# Nanobody design against an Actinomycetota aldehyde-activating protein

Target, an aldehyde-activating protein from Actinomycetota: MSEHHEGGCLCGGVRYRVNGPLRDITTCHCGECRRTHGGAAPYTACPDDQLELLADVGLAWIESPHSTTNAVRGFCANCGSSLFWKAPDRDYTAIAAGSVDEPSGLHSVDHIWWDARADWEVPDGLPTGGTGTSATE

Starting nanobody, numbered sequentially along the chain: QVQLQESGGGLVQAGGSLRLSCAASGNTDSIIRMGWYRQAPGKEREFVAGILRGGTNYADSVKGRFTISRDNAKNTVYLQMNSLKPEDTAVYYCAAISSERIRAYWGQGTQVTVSS

A model of the two together, with the target as the first chain:
């Protein structure tokens, strides 16, 4: 069977479809993710050419600049849901895992930027990476 | 769709200057952000500079030497490169992110060669 996924923001104004598999979940603890999401952020991803917007009412974009890339973050301006992270030098789009409709079939598999984690985080036993590029890598 | 066309590359001596241009055409209203990347022979493509609605950011290796700017009326982004070094030798690519399909568009690149 062909794998596909759908998801969207809280209010339903932004909806998407992924025509293929999603990557298992990496949780990012970098400072930008923590302030964007109110904590460490679980991300999945798919190739750019498999991501389709079904509705984009309220979809807005903000800068996510880093010294190593020129990324943007997509979110719904109406309900505040964070949805996408995209950099030009990646052939994939990262997707906020909480926006994927269940059942997803996905599993949390690792953490990145672990050394930047909030002082209230409790380890869950999954593999951790230190200072990497942001989670969406 | 968005099309990007770079110009302004060439050969320059160390310490010299060049100005690159990237003209955008097509569905330019969908462009969220534009910027420059570069790739030296045998190396990975790396970020140089980006611009969004008057906001700019730079790679550490070029900060203070390169300036990115935008002419909104012409849908054109510029990279002013001063105090050029041999290490700046690369193919320079313009890139844009479009909201239409959440994807990047790339120019074909323009060669910059800095001789010592």
């Amino acid at each position: 069977m062909s794998e596909h996924h759908e998801g969207g923001c809280l209010c339903g104004g932004v909806r998407y479809r992924v025509n293929g598999p999603l990557r298992d979940i990496t949780t990012c603890h970098c400072g930008e993710c923590r302030r964007t999401h109110g904590g460490a952020a679980p991300y999945t991803a798919c190739p750019d050419d498999q991501l389709e917007l079904l509705a984009d009412v309220g979809l807005a974009w903000i800068e996510s600049p880093h010294s190593t890339t020129n990324a943007v973050r997509g979110f719904c301006a109406n309900c505040g849901s964070s949805l996408f992270w995209k950099a030009p030098d990646r052939d994939y789009t990262a997707i906020a895992a909480g926006s994927v409709d269940e059942p997803s079939g996905l599993h949390s598999v690792d953490h990145i930027w672990w050394d930047a984690r909030a002082d209230w985080e409790v380890p869950d036993g999954l593999p951790t990476g230190g200072t990497g590029t942001s989670a969406t890598e | 769709q968005v099309q990007l066309q770079e110009s302004g590359g060439g050969l320059v001596q160390a310490g010299g200057s060049l100005r690159l241009s990237c003209a955008a055409s097509g569905n330019t209203d969908s462009i969220i952000r534009m910027g420059w990347y570069r790739q030296a022979p045998g190396k990975e493509r790396e970020f140089v500079a980006g611009i969004l609605r008057g906001g700019t950011n730079y790679a550490d290796s070029v900060k203070g030497r390169f300036t990115i700017s935008r002419d909104n009326a012409k849908n054109t982004v510029y990279l002013q490169m001063n105090s050029l070094k041999p290490e700046d030798t690369a193919v320079y690519y313009c890139a844009a992110i479009s909201s239409e399909r959440i994807r990047a568009y790339w120019g074909q690149g323009t060669q910059v060669t800095v001789s010592s």

Every structure and outcome here is a computational prediction, and none comes from an assay.

## CDR1 and CDR2

Round 1 tries R33N in CDR1, where arginine lies against the target's E63, N70 and V72, salt-bridging E63 and hydrogen-bonding N70. With this substitution, engagement is predicted to improve, and the variant becomes the running best. N33 makes only a hydrogen bond to the target's N70 backbone. The salt bridge seems dispensable, perhaps because the long, charged arginine fits poorly here.

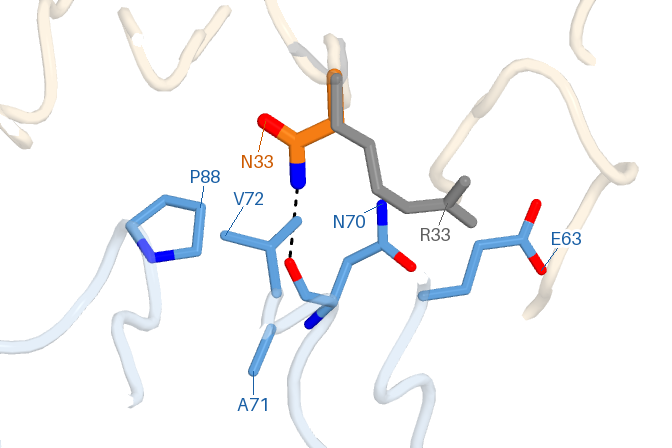
R33N by target E63, N70 and V72, with the old side chain gray, the new one orange and target residues blue. The close-ups each come from a single predicted structure, whose polar contacts are dashed; the description keeps to bonds found in a majority of the models.

Round 2 tries I32F/R53Y/R103Y. I32 rests on the target's W61 and V72, while R53 grazes W61 and E63, and R103 grazes D49. Modelled in complex, the variant looks a far weaker binder. F32 keeps the same partners and the tyrosines make little contact. Despite gains elsewhere, binder G54, N57 and I97 lose contacts, so the added bulk may shift the fit.

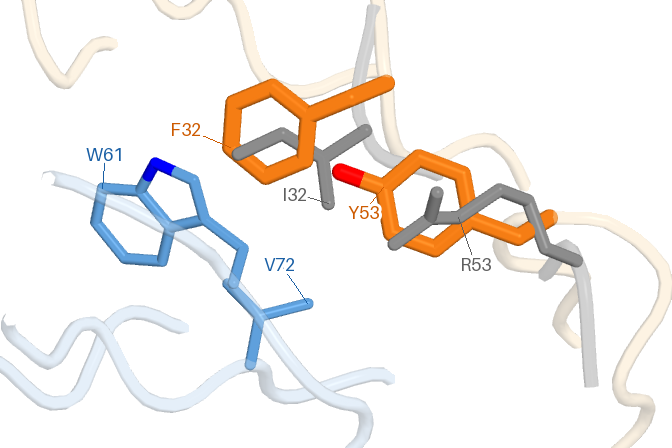
I32F and R53Y with target W61 and V72.

Round 3 tries N57Q in CDR2, where asparagine touches the target's P65 and hydrogen-bonds to the H66 backbone. The model says this weakens the interface. Q57 bonds to the target's S64 backbone instead, and the binder's framework contacts at Y37 and F47 change. The extra methylene probably puts the amide out of register with this loop.

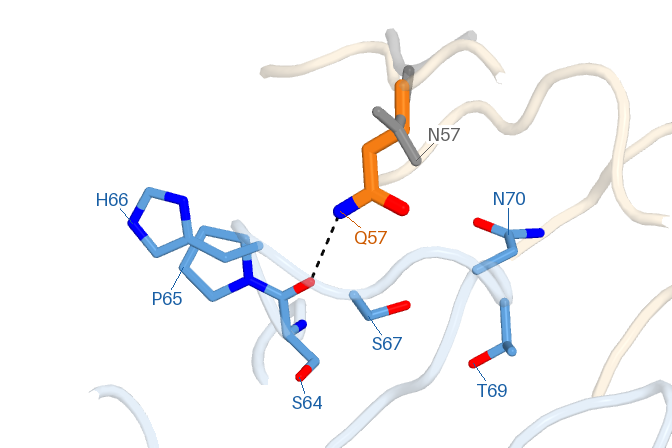
N57Q beside target S64, P65 and H66.

Round 4 tries N33L/N57M, replacing the asparagines that bond to the target backbone at N70 and H66. Of the two designs, the running best is the better predicted binder. L33 nestles against target N70, A71, V72 and P88, and M57 still meets P65. Neither side chain can replace the lost hydrogen bonds, which may outweigh the new packing.

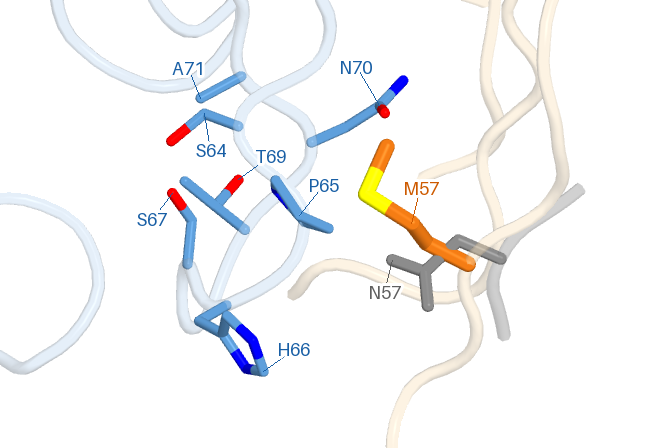
N57M near target P65, H66 and N70.

Round 5 tries N33W/G55R. N33 bonds to the target's N70 backbone, and the backbone of G55 bonds to E63. The variant is predicted to bind better and is carried forward. W33 covers target V72 and P88, binder L52 gains I62 and V72, and R55 only brushes E63. A broad ring plausibly suits this nonpolar patch, though the two substitutions cannot be credited separately.

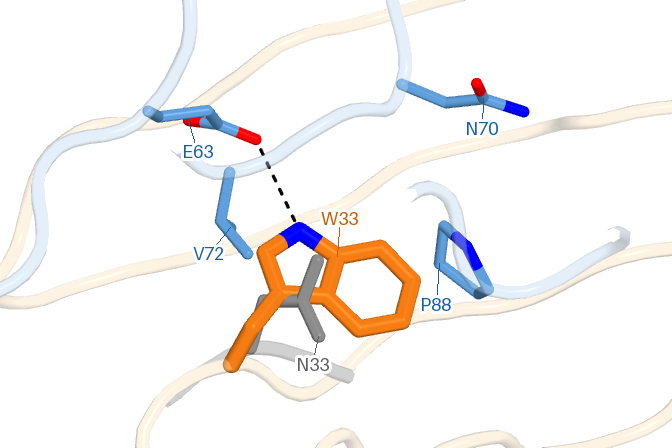
N33W among target E63, N70, V72 and P88.

## The surface around target W61

Round 6 tries S99W in CDR3, where serine sits against the target's W61. If the binder takes this on, its modelled engagement falls sharply. W99 still touches W61 and gains no other partner. The contacts do not explain the drop, though the spot may be too tight for an indole.

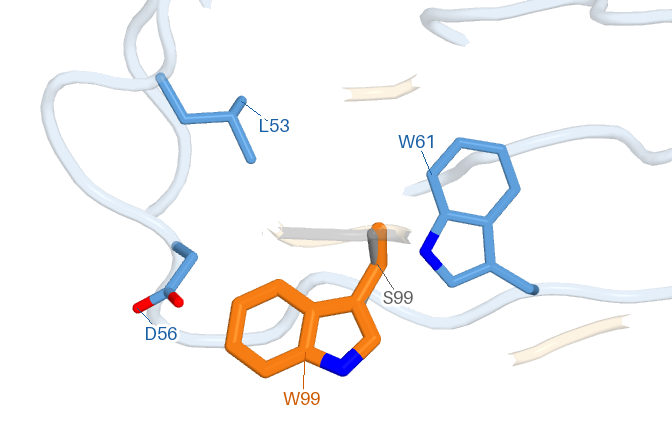
S99W with target L53, D56 and W61.

Round 7 tries L52I/R101G. L52 lies across the target's W61, I62, E63 and V72, while R101 has no steady contact. In the modelled complex, the variant appears to bind more weakly. I52 no longer reaches V72, G101 skims target D48 and L51, and binder S99 leaves W61. Either the lost packing or a floppier CDR3 could be responsible.

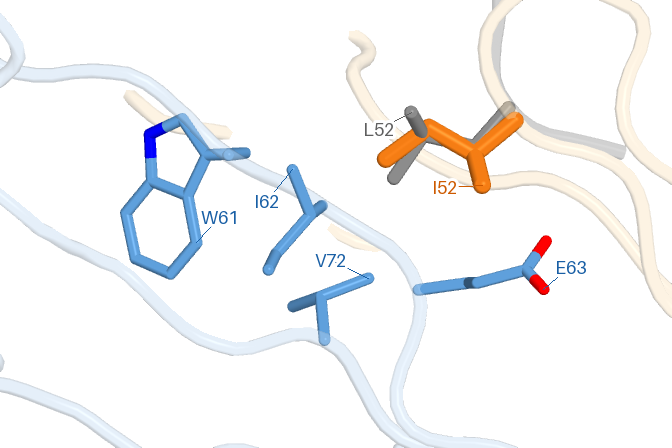
L52I against target W61, I62, E63 and V72.

## Target W61 and the P88 loop

Round 8 tries S99D/E100D/A104S, all in CDR3. S99 touches the target's W61, E100 grazes L53, and A104 rests on P88. The model says the set strengthens the interface, and it becomes the running best. D99 adds a hydrogen bond to W61 and S104 adds one to the P88 backbone, while D100 remains peripheral. Small polar groups probably help by adding bonds without disturbing the packing.

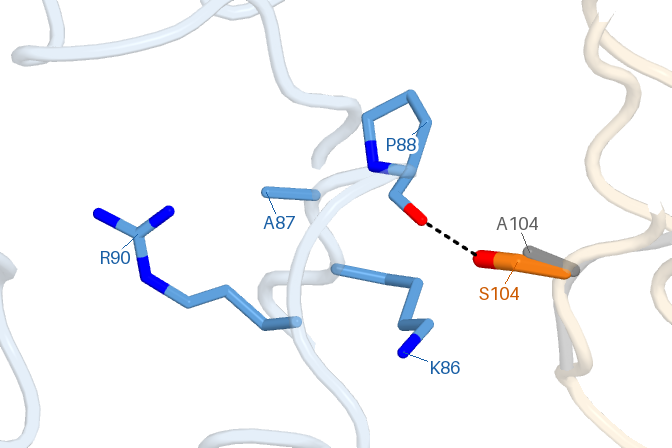
A104S beside target K86, A87, P88 and R90.

Round 9 tries I32F/W33Y/D99L. I32 contacts the target's W61 and V72, W33 covers V72 and P88, and D99 bonds to W61. Between the variant and the running best, the prediction favors the running best by a wide margin. Y33 bonds to target N70 but gives up V72, and L99 cannot bond to W61. F32 keeps its partners, yet appears in a second large drop, making it suspect though never isolated.

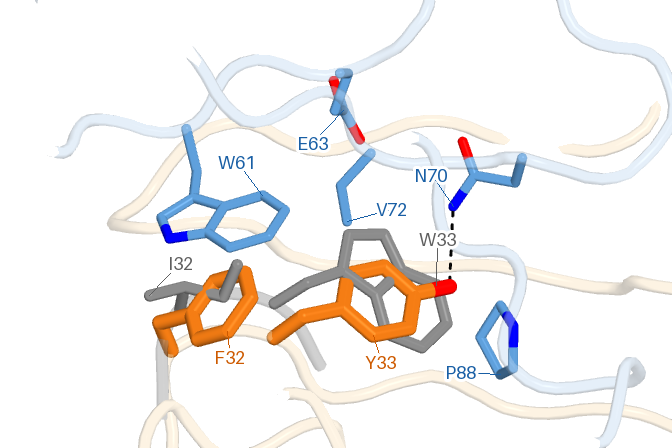
W33Y and I32F with target W61, N70, V72 and P88.

Round 10 tries I32M/D99N/S104A, altering the contact of I32 with the target's W61 and V72, and the residues that hydrogen-bond to W61 and P88. The variant is expected to bind worse. M32 loses V72, while N99 and A104 stay in contact without their hydrogen bonds. This fits the idea that those bonds matter, although the change at 32 could contribute.

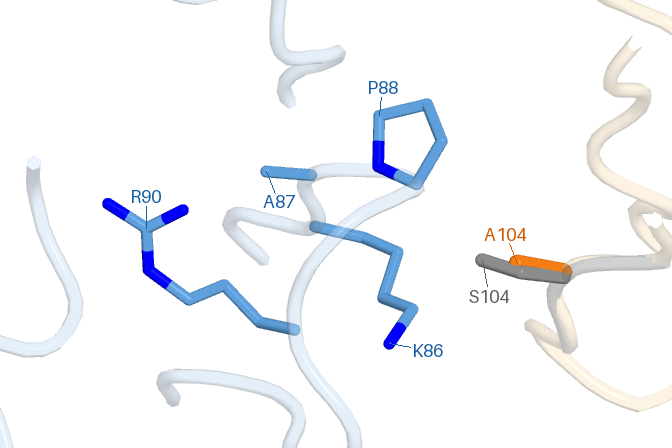
S104A near target K86, A87 and P88.

Round 11 tries S104D, replacing the serine that touches the target's P88 and bonds to its backbone. With aspartate here, predicted engagement is severely impaired. D104 forms a salt bridge with target K86, but loses the backbone bond and sits close to D48. Charge repulsion and the missing hydroxyl donor likely cost more than the bridge returns.

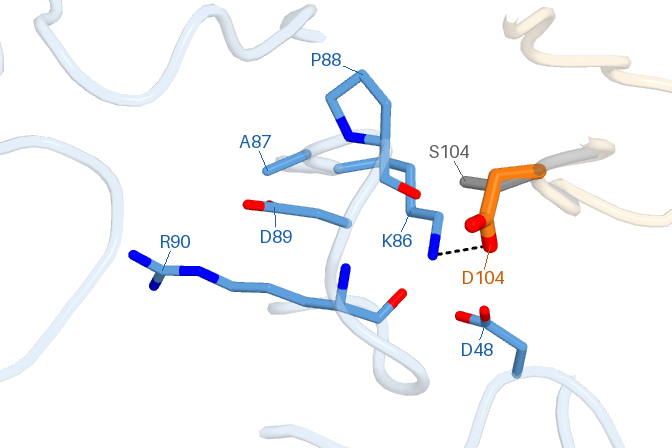
S104D with target D48, K86 and P88.

## The target's strands and acidic helix

Round 12 tries D29S/L52I/R53K. D29 has no steady contact, L52 spans the target's W61 to E63 and V72, and R53 grazes W61. Modelled with the target, the variant seems no different as a binder, so the running best stays. S29 remains uninvolved, I52 again loses V72, and K53 bonds to the W61 backbone, possibly offsetting that loss.

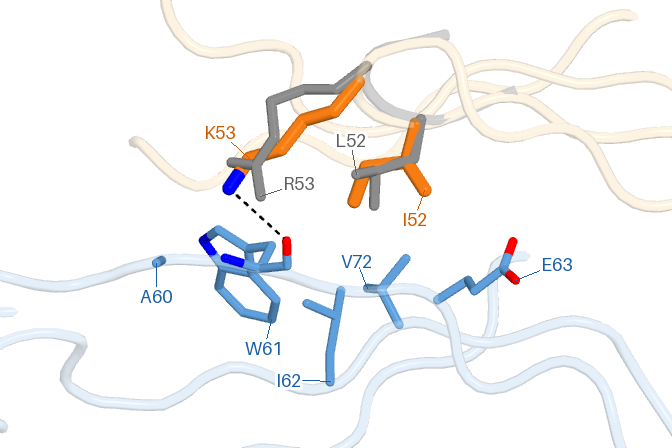
L52I and R53K by target W61, I62, E63 and V72.

Round 13 tries I32V/I102P/R103P. I32 touches the target's W61 and V72, and I102 sits among L53, W61, F84 and K86. R103 lies on the helical D48 and D49, bonding to the D48 backbone. The model says the interface is greatly weakened. It cannot place the variant reliably, so new contacts are unknown. Consecutive prolines may distort CDR3 while removing its hydrophobic anchor.

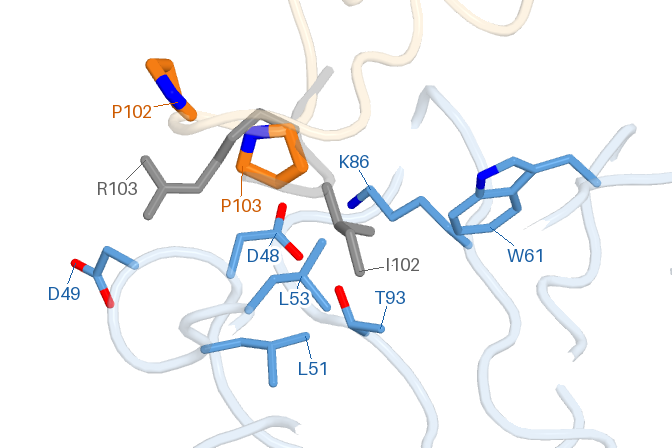
I102P and R103P, laid onto the earlier design's pose, near target D48, D49, L53, W61 and K86.

Round 14 tries D100E/R101D. D100 only skims the target's L53, and R101 skims D48 and L51. The better predicted binder of the two is the running best. E100 stays marginal, D101 has no steady contact, and the binder loses the D99 bond to W61 and the I32 contact with V72. Extra negative charge near the target's acidic helix may unsettle the loop.

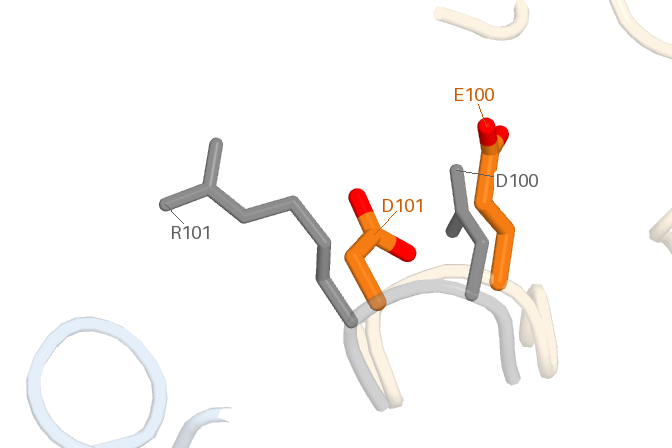
R101D and D100E, with no target residue close enough to draw.

Round 15 tries L52I/R53K alone, where L52 covers the target's W61 to E63 and V72, and R53 brushes W61. The variant is predicted to bind about as well and is not kept. The contacts repeat those of round 12, suggesting that D29S matters little. With I52 tolerated here, R101G may explain round 7, unless K53 is compensating.

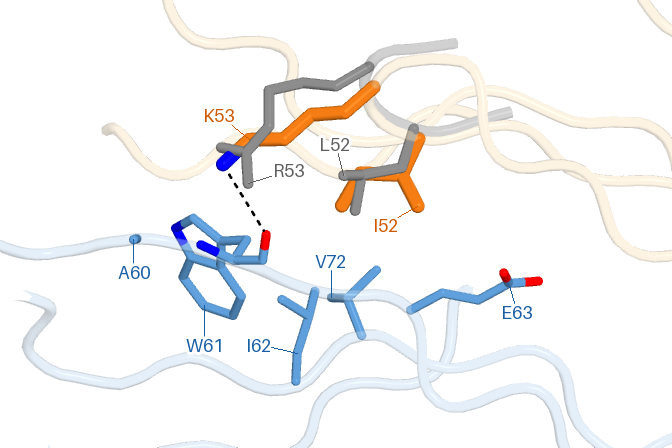
L52I and R53K alongside target A60, W61, I62 and V72.

Round 16 tries G50Y/L52F/R101Y. G50 grazes the target's E63, L52 contacts W61 to E63 and V72, and R101 grazes D48 and L51. With these substitutions, modelled engagement is preserved, and the running best stands. Y50 bonds to E63 and touches N70, F52 keeps the leucine's partners, and Y101 stays marginal. Binder W33 gains a bond to the N70 backbone while I32 loses V72, so gains and losses may cancel.

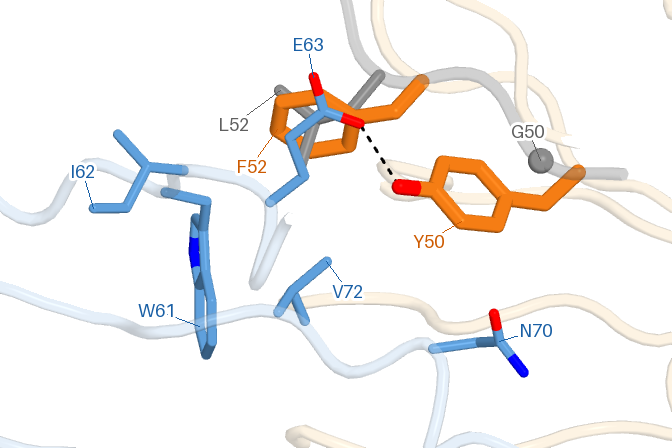
L52F and G50Y with target W61, E63, N70 and V72.

## The interface as a whole

The best design comes from round 8 and carries R33W/G55R/S99D/E100D/A104S relative to the start. It is predicted to bind far better than the starting nanobody, with moderate confidence in the modelled interface.

Final sequence: QVQLQESGGGLVQAGGSLRLSCAASGNTDSIIWMGWYRQAPGKEREFVAGILRGRTNYADSVKGRFTISRDNAKNTVYLQMNSLKPEDTAVYYCAAISDDRIRSYWGQGTQVTVSS

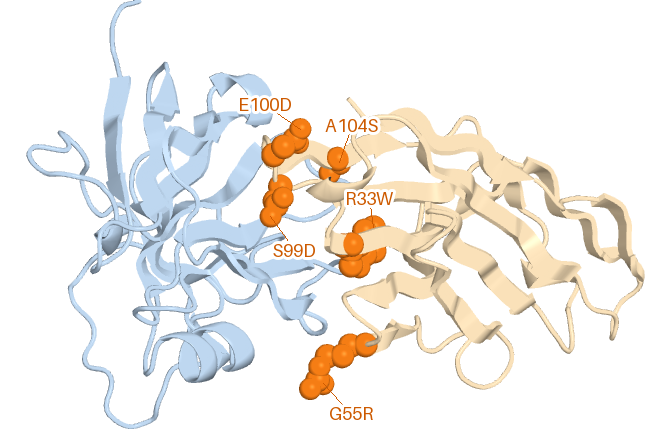
The final complex, with the target pale blue, the binder pale orange and side chains that differ from the start as orange spheres.

The predictions favor hydrophobic coverage of the target's W61, V72 and P88. On the binder, that means isoleucine at 32, tryptophan at 33 and a nonpolar residue at 52, where leucine, isoleucine and phenylalanine all appear workable. Binder I97 spans target V72, K86 and P88, I102 sits against L53, W61 and F84, and framework Y37 and W106 meet P88 and D89.

Around this core, the models prefer short hydrogen-bonding side chains: binder N57 by the target's P65 and N70, D99 at W61, and S104 at the P88 backbone. Binder R103 complements the target's acidic D48 and D49.

The single substitutions to avoid are glutamine at 57, tryptophan at 99 and aspartate at 104. Evidence from combined substitutions also argues against phenylalanine at 32, glycine or aspartate at 101, and prolines at 102 and 103. A salt bridge is not enough to recommend a residue, since the predictions prefer designs without one at both 33 and 104.